The target is an ACT domain-containing protein from Candidatus Woesearchaeota archaeon.

Target sequence: MTSTKQLEMFVRLVMPDNIALTAKHTLLKMGFKLADLRREDYFRFEADAKNTEELKNLLAKTDVLANANKHKVSFDLERDGTKILVTEIDNTSQGLLHTLRERLGFAQIHAASNGTLWTFIGCTEEDAVKMTKELLINEHYQEFKVLQ

Starting minibinder sequence: SREEEFERLEEEFEEALEELEELLKQMRDGKGKDPEERRRIKRRIQFYIMLASEFEQRLQELEAEQ

In silico complex, binder last:
Amino acid sequence: MTSTKQLEMFVRLVMPDNIALTAKHTLLKMGFKLADLRREDYFRFEADAKNTEELKNLLAKTDVLANANKHKVSFDLERDGTKILVTEIDNTSQGLLHTLRERLGFAQIHAASNGTLWTFIGCTEEDAVKMTKELLINEHYQEFKVLQ
Amino acid sequence: SREEEFERLEEEFEEALEELEELLKQMRDGKGKDPEERRRIKRRIQFYIMLASEFEQRLQELEAEQ
């Protein structure tokens, strides 16, 4: 019986991220203290795989998820700063799963979801939560959690 | 022309930053006391962060083509 494995995938720009930079400057102008703010696309997959390394390599080369010329891909959560994951309420990632399975041939993937991962450097977790509520989330459509 | 598009994008980028700064002033000047107005201002700030970032990205792409 093949066991189901869970994978997290993190995609960020190799070049400076203008959205993160502008958001950081806006938070500073609002009076918050923050040394750095990073933004990544976040994906989580459930896959039927004996060895996930081949799947990771295939996912990293998948244009729907990442552009090899513009993005750096990781499958390990970095441990610096406070990590806040923003996702849509009522998860709407079924189009992503359908694309991966039906168009791209990832038959081993049984679930997929996505969000935005914000990394806050040089502040407390309490302040990171306040900054998220003040600027980085639309509470009518999105929810967030501190990712451990 | 490429030069004309670059100048247009620079102007749009500056206008987006001016709007963002004005919205930040509104937030500080007490219009943020009303919860409805605060939420409206926050959504507009979010919009202009995205817009300014998009214009800046297009400017960077045009520079890279040189």

Every structure and binding outcome here is a computed prediction, and none has been measured.

## Round 1

Status of Q46Y, E56S and Q60T: predicted affinity is greatly diminished versus the starting design, which remains the lead. In the binder's second helix, Gln46 hydrogen-bonds to the backbone of target Leu135 and Ile137, while Glu56 and Gln60 meet target Asn18. The variant cannot be placed reliably, and no single mutation can be blamed.

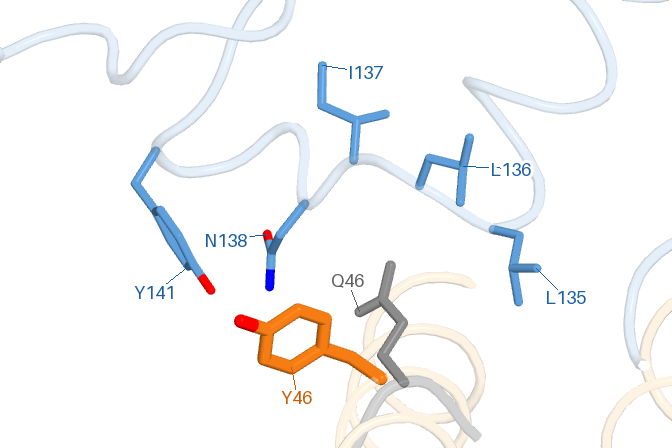
Q46Y, with the old side chain in gray, the new one in orange, and target Leu135, Leu136, Ile137, Asn138 and Tyr141 in blue. In every panel, a dashed line is a polar contact in that particular model; the text follows the consensus of the predictions, so the two can differ.

## Round 2

After E56L, the binder is predicted to gain affinity over the starting design, and this variant becomes the current lead. Leucine rests against target Asn18 as glutamate did, suggesting that this contact needs no charge. Elsewhere, binder Ile49 now reaches target Ala23, and binder Gln57 gains a hydrogen bond to Asn18.

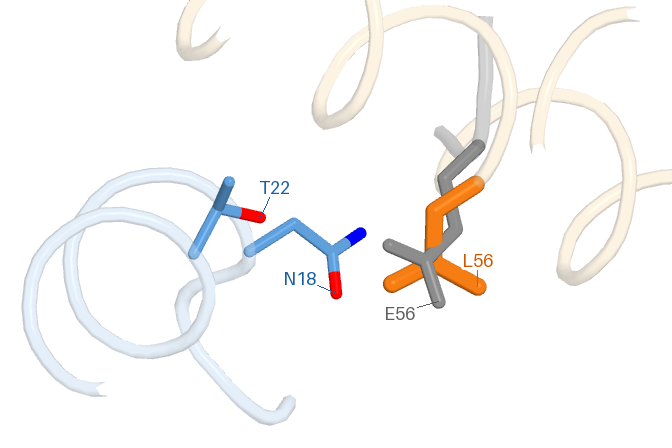
E56L beside target Asn18 and Thr22.

## Round 3

With L20Y, L24P and S53T, predicted binding moves sharply downward, so the current lead stands. In the binder's first helix, Tyr20 adds a hydrogen bond to target His25, and Pro24 keeps leucine's contacts with target Thr26, Lys29 and Met30. On the second, Thr53 lacks serine's hydrogen bonds to target Asn18 and Thr22, and Gln57 loses its bond to Asn18. Proline may also strain the helix.

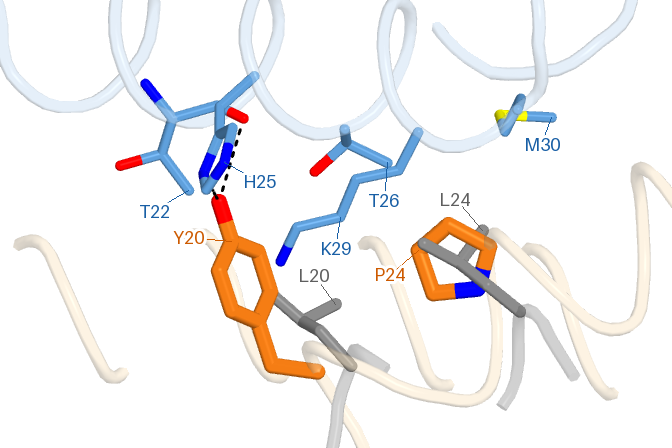
L24P and L20Y with target Thr22, His25, Thr26, Lys29 and Met30.

## Round 4

The model's output for R28M, K42L and L56M is severely impaired binding, and the set is dropped. In the current lead, Lys42 on the second helix hydrogen-bonds to the backbone of target Lys133 and Ile137 and forms a salt bridge with target Glu139. Leucine can do neither, a plausible cause, though the variant has no dependable pose to inspect.

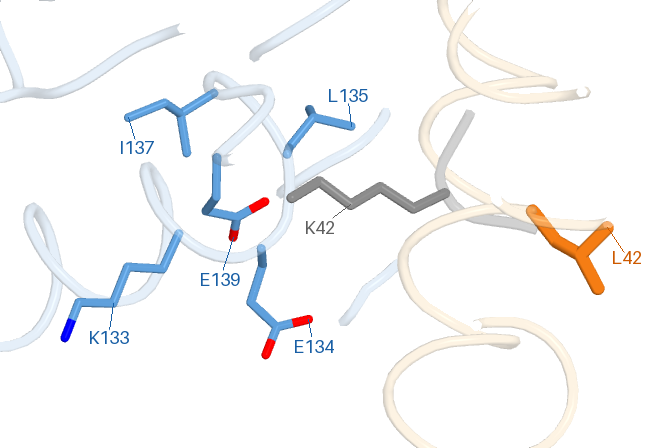
K42L with target Lys133, Glu134, Leu135, Ile137 and Glu139.

## Round 5

Status of A52Y: predicted affinity is much lower than the current lead's, so alanine stays. Binder Ala52, on the second helix, only grazes target Thr22. Tyrosine makes fuller contact, but binder Leu24 loses target Met30 and binder Ile49 loses target Ala23. The rigid ring may wedge the surfaces apart.

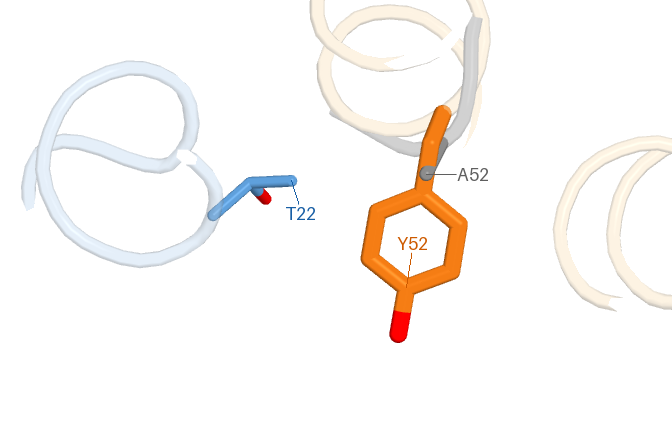
A52Y beside target Thr22.

## Round 6

After R39K, K42V and I49S, the binder is expected to show a large loss in affinity relative to the current lead, which is kept. No convincing complex emerges. Valine cannot reproduce the polar bonds of binder Lys42, and serine removes the hydrophobic bulk that binder Ile49 sets against target Thr22, Ala23, Thr26 and Leu135. Either loss could matter.

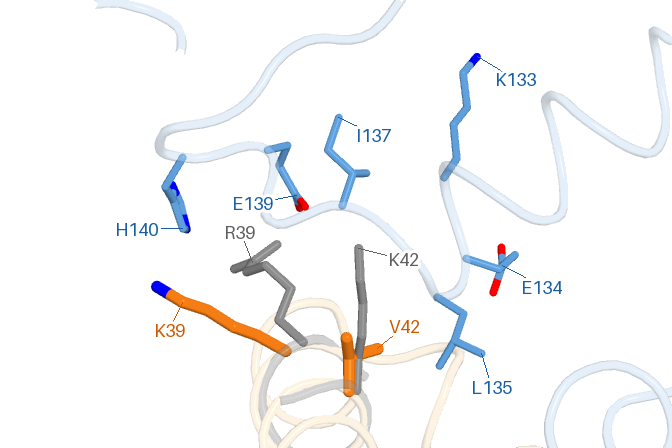
K42V and R39K, laid onto the earlier design's pose, with target Lys133, Glu134, Ile137, Glu139 and His140.

## Round 7

For L24V, K42M and S53E, the predicted direction of binding is steeply downward, and none is kept. The binder adopts a different pose in which none of the new residues holds a consistent contact. Their predecessors engage separate target patches, around Met30, Glu139 and Asn18 respectively, so the cause is hard to locate.

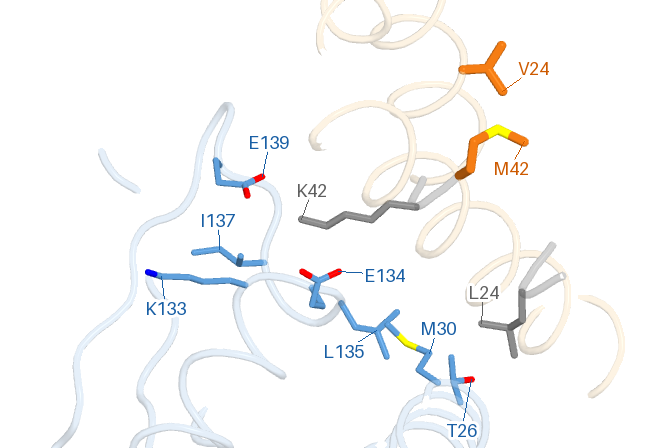
K42M and L24V with target Thr26, Met30, Lys133, Glu134, Ile137 and Glu139.

## Round 8

The model's output for L20I, E21T and K42M is far weaker binding than the current lead's, and the set is discarded. The variant's placement is uncertain. Chemically, it removes the charges behind the salt bridges from binder Glu21 to target Lys29 and from binder Lys42 to target Glu139, which may explain the decline.

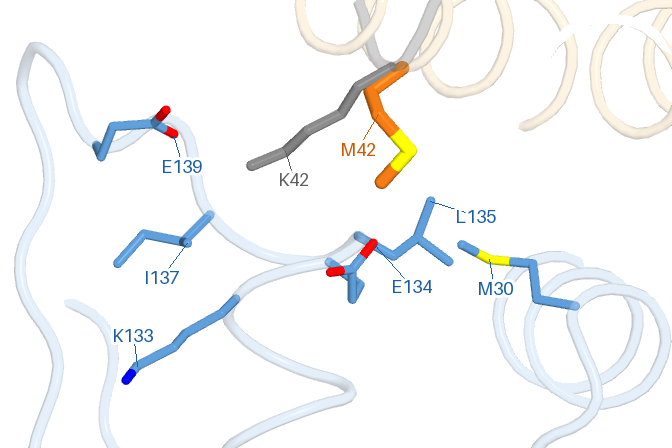
K42M, laid onto the earlier design's pose, with target Met30, Lys133, Glu134, Ile137 and Glu139.

## Round 9

Status of E21D, L24F and R28Y: predicted affinity falls far below that of the current lead, which carries on. The original residues all face target Lys29 from the first helix, with Leu24 also fitting against target Thr26 and Met30. Aromatic rings might crowd this patch, but there is no trustworthy pose to confirm it.

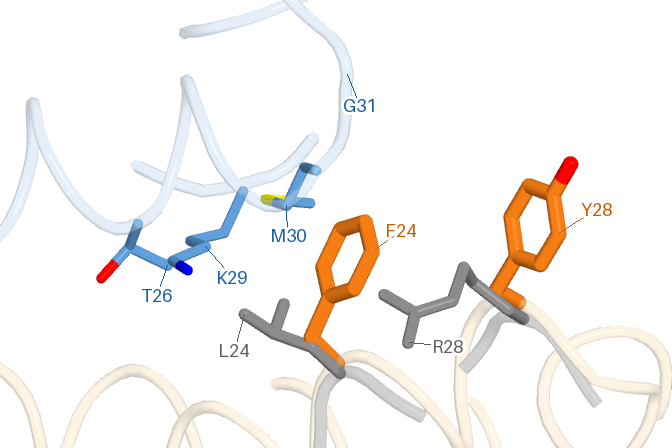
L24F and R28Y, laid onto the earlier design's pose, with target Thr26, Lys29, Met30 and Gly31.

## Round 10

After S53A, the binder shows a predicted gain in affinity, and the mutation joins the current lead. Alanine gives up serine's hydrogen bonds to target Thr22 and the backbone of target Asn18, yet still nestles against Asn18 and Ile19. Those bonds may not repay the cost of stripping water from the hydroxyl, making a small nonpolar group the better fit.

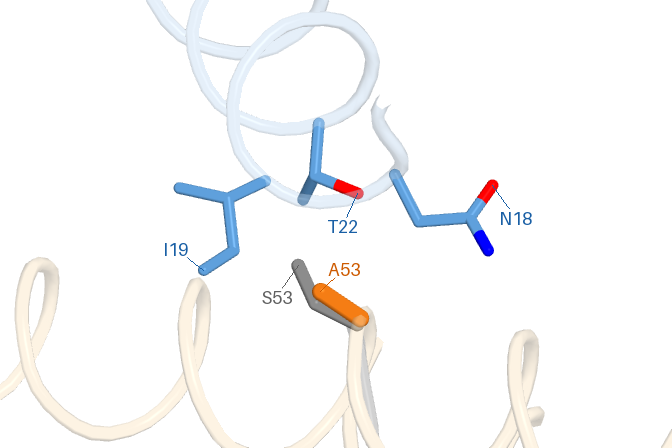
S53A with target Asn18, Ile19 and Thr22.

## Round 11

With E21D, R28K and Q57N, predicted binding moves upward, and all three are carried forward. Binder Asp21 keeps the salt bridge to target Lys29 with less packing, and Lys28 hydrogen-bonds to the backbone of that residue, which arginine only brushed. Binder Asn57 preserves the bond to target Asn18. The new backbone bond may help, but its effect is not isolated.

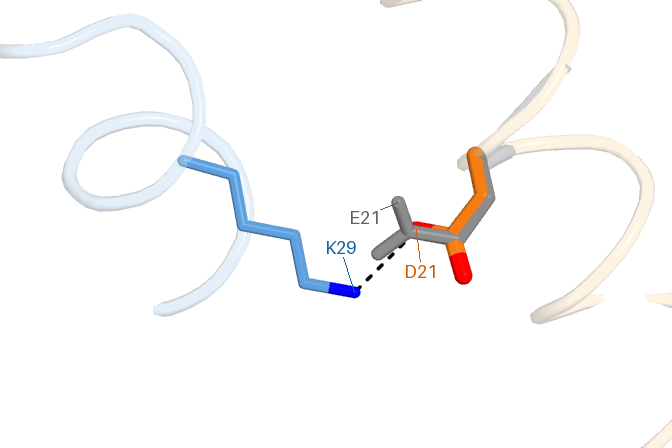
E21D beside target Lys29.

## Round 12

The model's output for L17M, R39Y and Q60D is improved binding, making this variant the current lead. On the first helix, Met17 reaches target His25, where leucine had no lasting contact. On the second, Tyr39 replaces a marginal arginine contact, lying along target Asn138, Glu139 and His140 and hydrogen-bonding to Asn138 and His140. Binder Asp60 retains the bond to target Asn18. The gain probably reflects a broader interface.

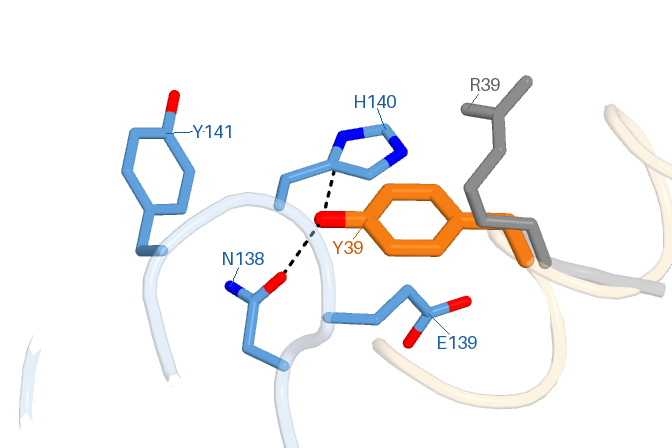
R39Y with target Asn138, Glu139, His140 and Tyr141.

## Round 13

Status of D21T, L24W and Y39Q: predicted affinity is heavily reduced versus the current lead, which stays. Binder Thr21 loses the salt bridge to target Lys29, and Trp24 keeps only Met30 of leucine's target partners. Binder Gln39 still meets target Asn138 and His140, though less extensively than tyrosine. New salt bridges elsewhere, to target Glu134 and Glu139, apparently fail to compensate.

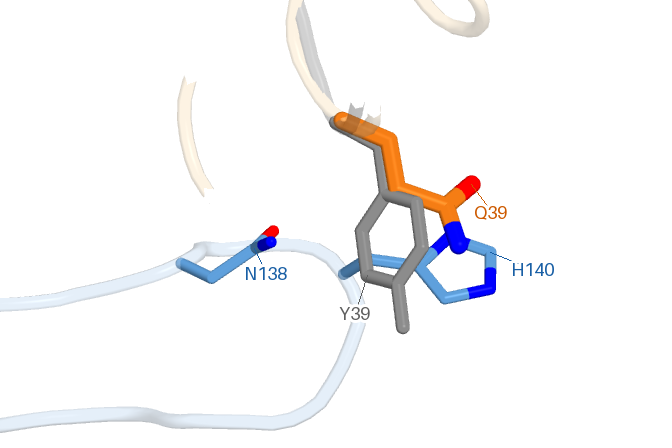
Y39Q with target Asn138 and His140, the old binder laid onto the new pose.

## Round 14

After M17S, A53L and D60N, the binder is predicted to lose substantial affinity relative to the current lead, so these are set aside. No reliable pose is available. Serine is probably too short to reach target His25, and leucine may overfill the space that binder Ala53 occupies against target Asn18 and Ile19.

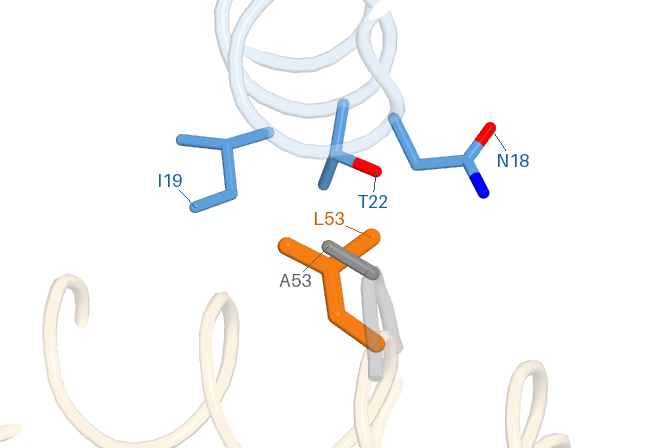
A53L with target Asn18, Ile19 and Thr22.

## Round 15

For D60M, predicted binding shifts in neither direction, and the current lead keeps Asp60. Near the end of the second helix, methionine trades the hydrogen bond to target Asn18 for nonpolar contact with target Met15 and Pro16. The two arrangements seem to be worth about the same.

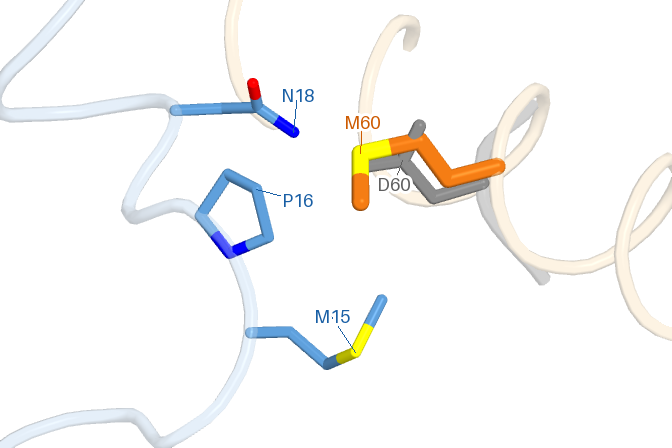
D60M with target Met15, Pro16 and Asn18.

## Round 16

The model's output for L20R, K42R and A52M is essentially unaltered binding, and the current lead is retained. Binder Arg42 keeps the salt bridge to target Glu139 but bonds to the target backbone at Glu134 instead of Lys133 and Ile137. Binder Arg20 gains a hydrogen bond to target Thr26, and Met52 leans on target Thr22. Meanwhile, binder Met17 and Lys28 lose their interactions with target His25 and Lys29, so gains and losses may cancel.

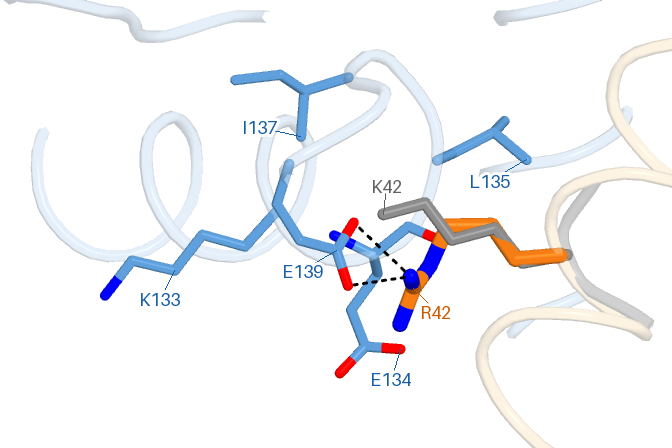
K42R with target Lys133, Glu134, Leu135, Ile137 and Glu139.

## Round 17

Status of R43V: predicted affinity roughly matches the current lead's, and the mutation is not adopted. Binder Arg43, on the second helix, lies against target Asn138, which the shorter valine scarcely reaches. This contact appears to contribute little.

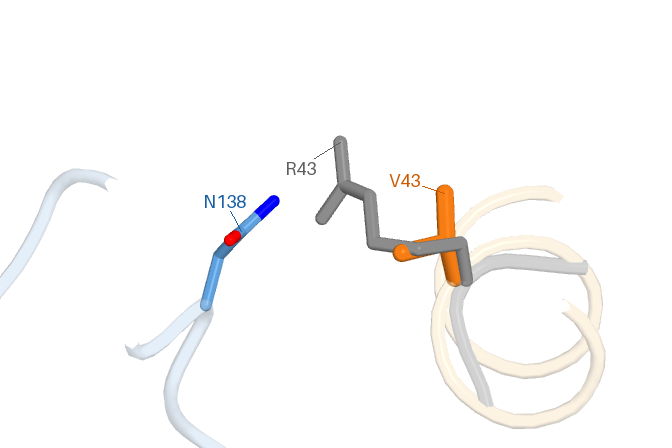
R43V beside target Asn138.

## Round 18

After I49K, the binder is expected to suffer a major loss in affinity, and the current lead keeps isoleucine. The variant finds no credible placement. Binder Ile49 sits among target Thr22, Ala23, Thr26 and Leu135, where lysine would probably bury a charge without an acidic partner.

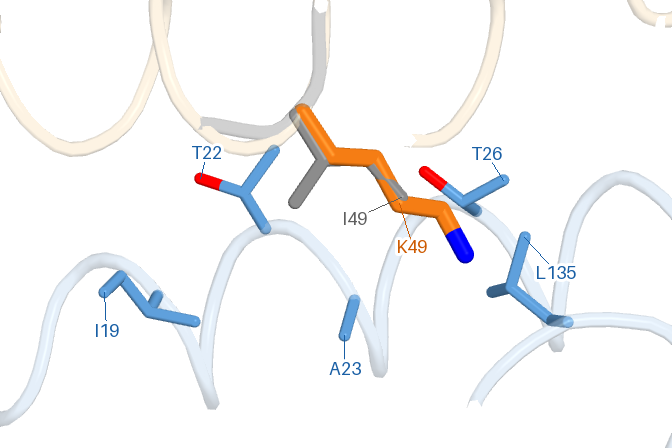
I49K, laid onto the earlier design's pose, with target Ile19, Thr22, Ala23, Thr26 and Leu135.

## Final design

The best design overall comes from round 12: SREEEFERLEEEFEEAMEELDELLKQMKDGKGKDPEERYRIKRRIQFYIMLAAEFLNRLDELEAEQ

It carries L17M, E21D, R28K, R39Y, S53A, E56L, Q57N and Q60D. Its interface is modelled with confidence, and it is predicted to bind far better than the starting design.

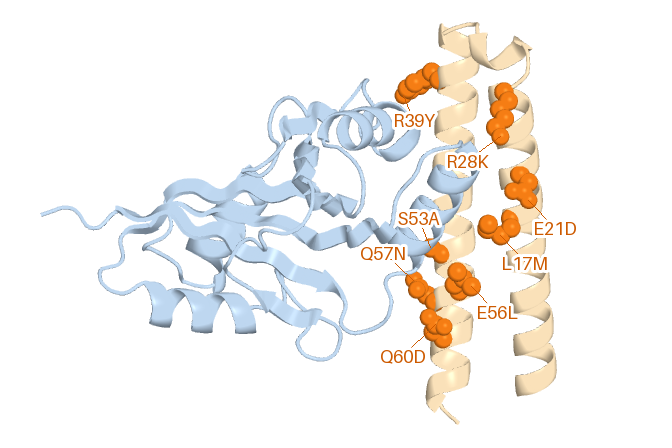
The whole final complex, with the target in pale blue, the binder in pale orange and side chains that differ from the start as orange spheres.

## What this target wants from a binder

The predictions favor a hydrophobic Ile49 in the binder, between target Thr26 and Leu135, with a small Ala53 and a nonpolar Leu56 against target Asn18. Single mutations support each choice.

They also appear to favor a positive charge at binder position 42, facing target Glu139, an acidic residue at 21 for target Lys29, and leucine at 24 against target Thr26 and Met30. Binder Met17, Lys28 and Tyr39 extend the interface, with the tyrosine covering the target loop from Asn138 to His140. All of this evidence comes from combined mutations, as does the case for keeping Gln46 and its bonds to the target backbone. Binder positions 43 and 60 show some latitude.

The predictions argue most directly against lysine at binder position 49 and tyrosine at 52. Less certainly, they disfavor an uncharged residue at 42, anything larger than serine at 53, and proline, valine or an aromatic ring at 24.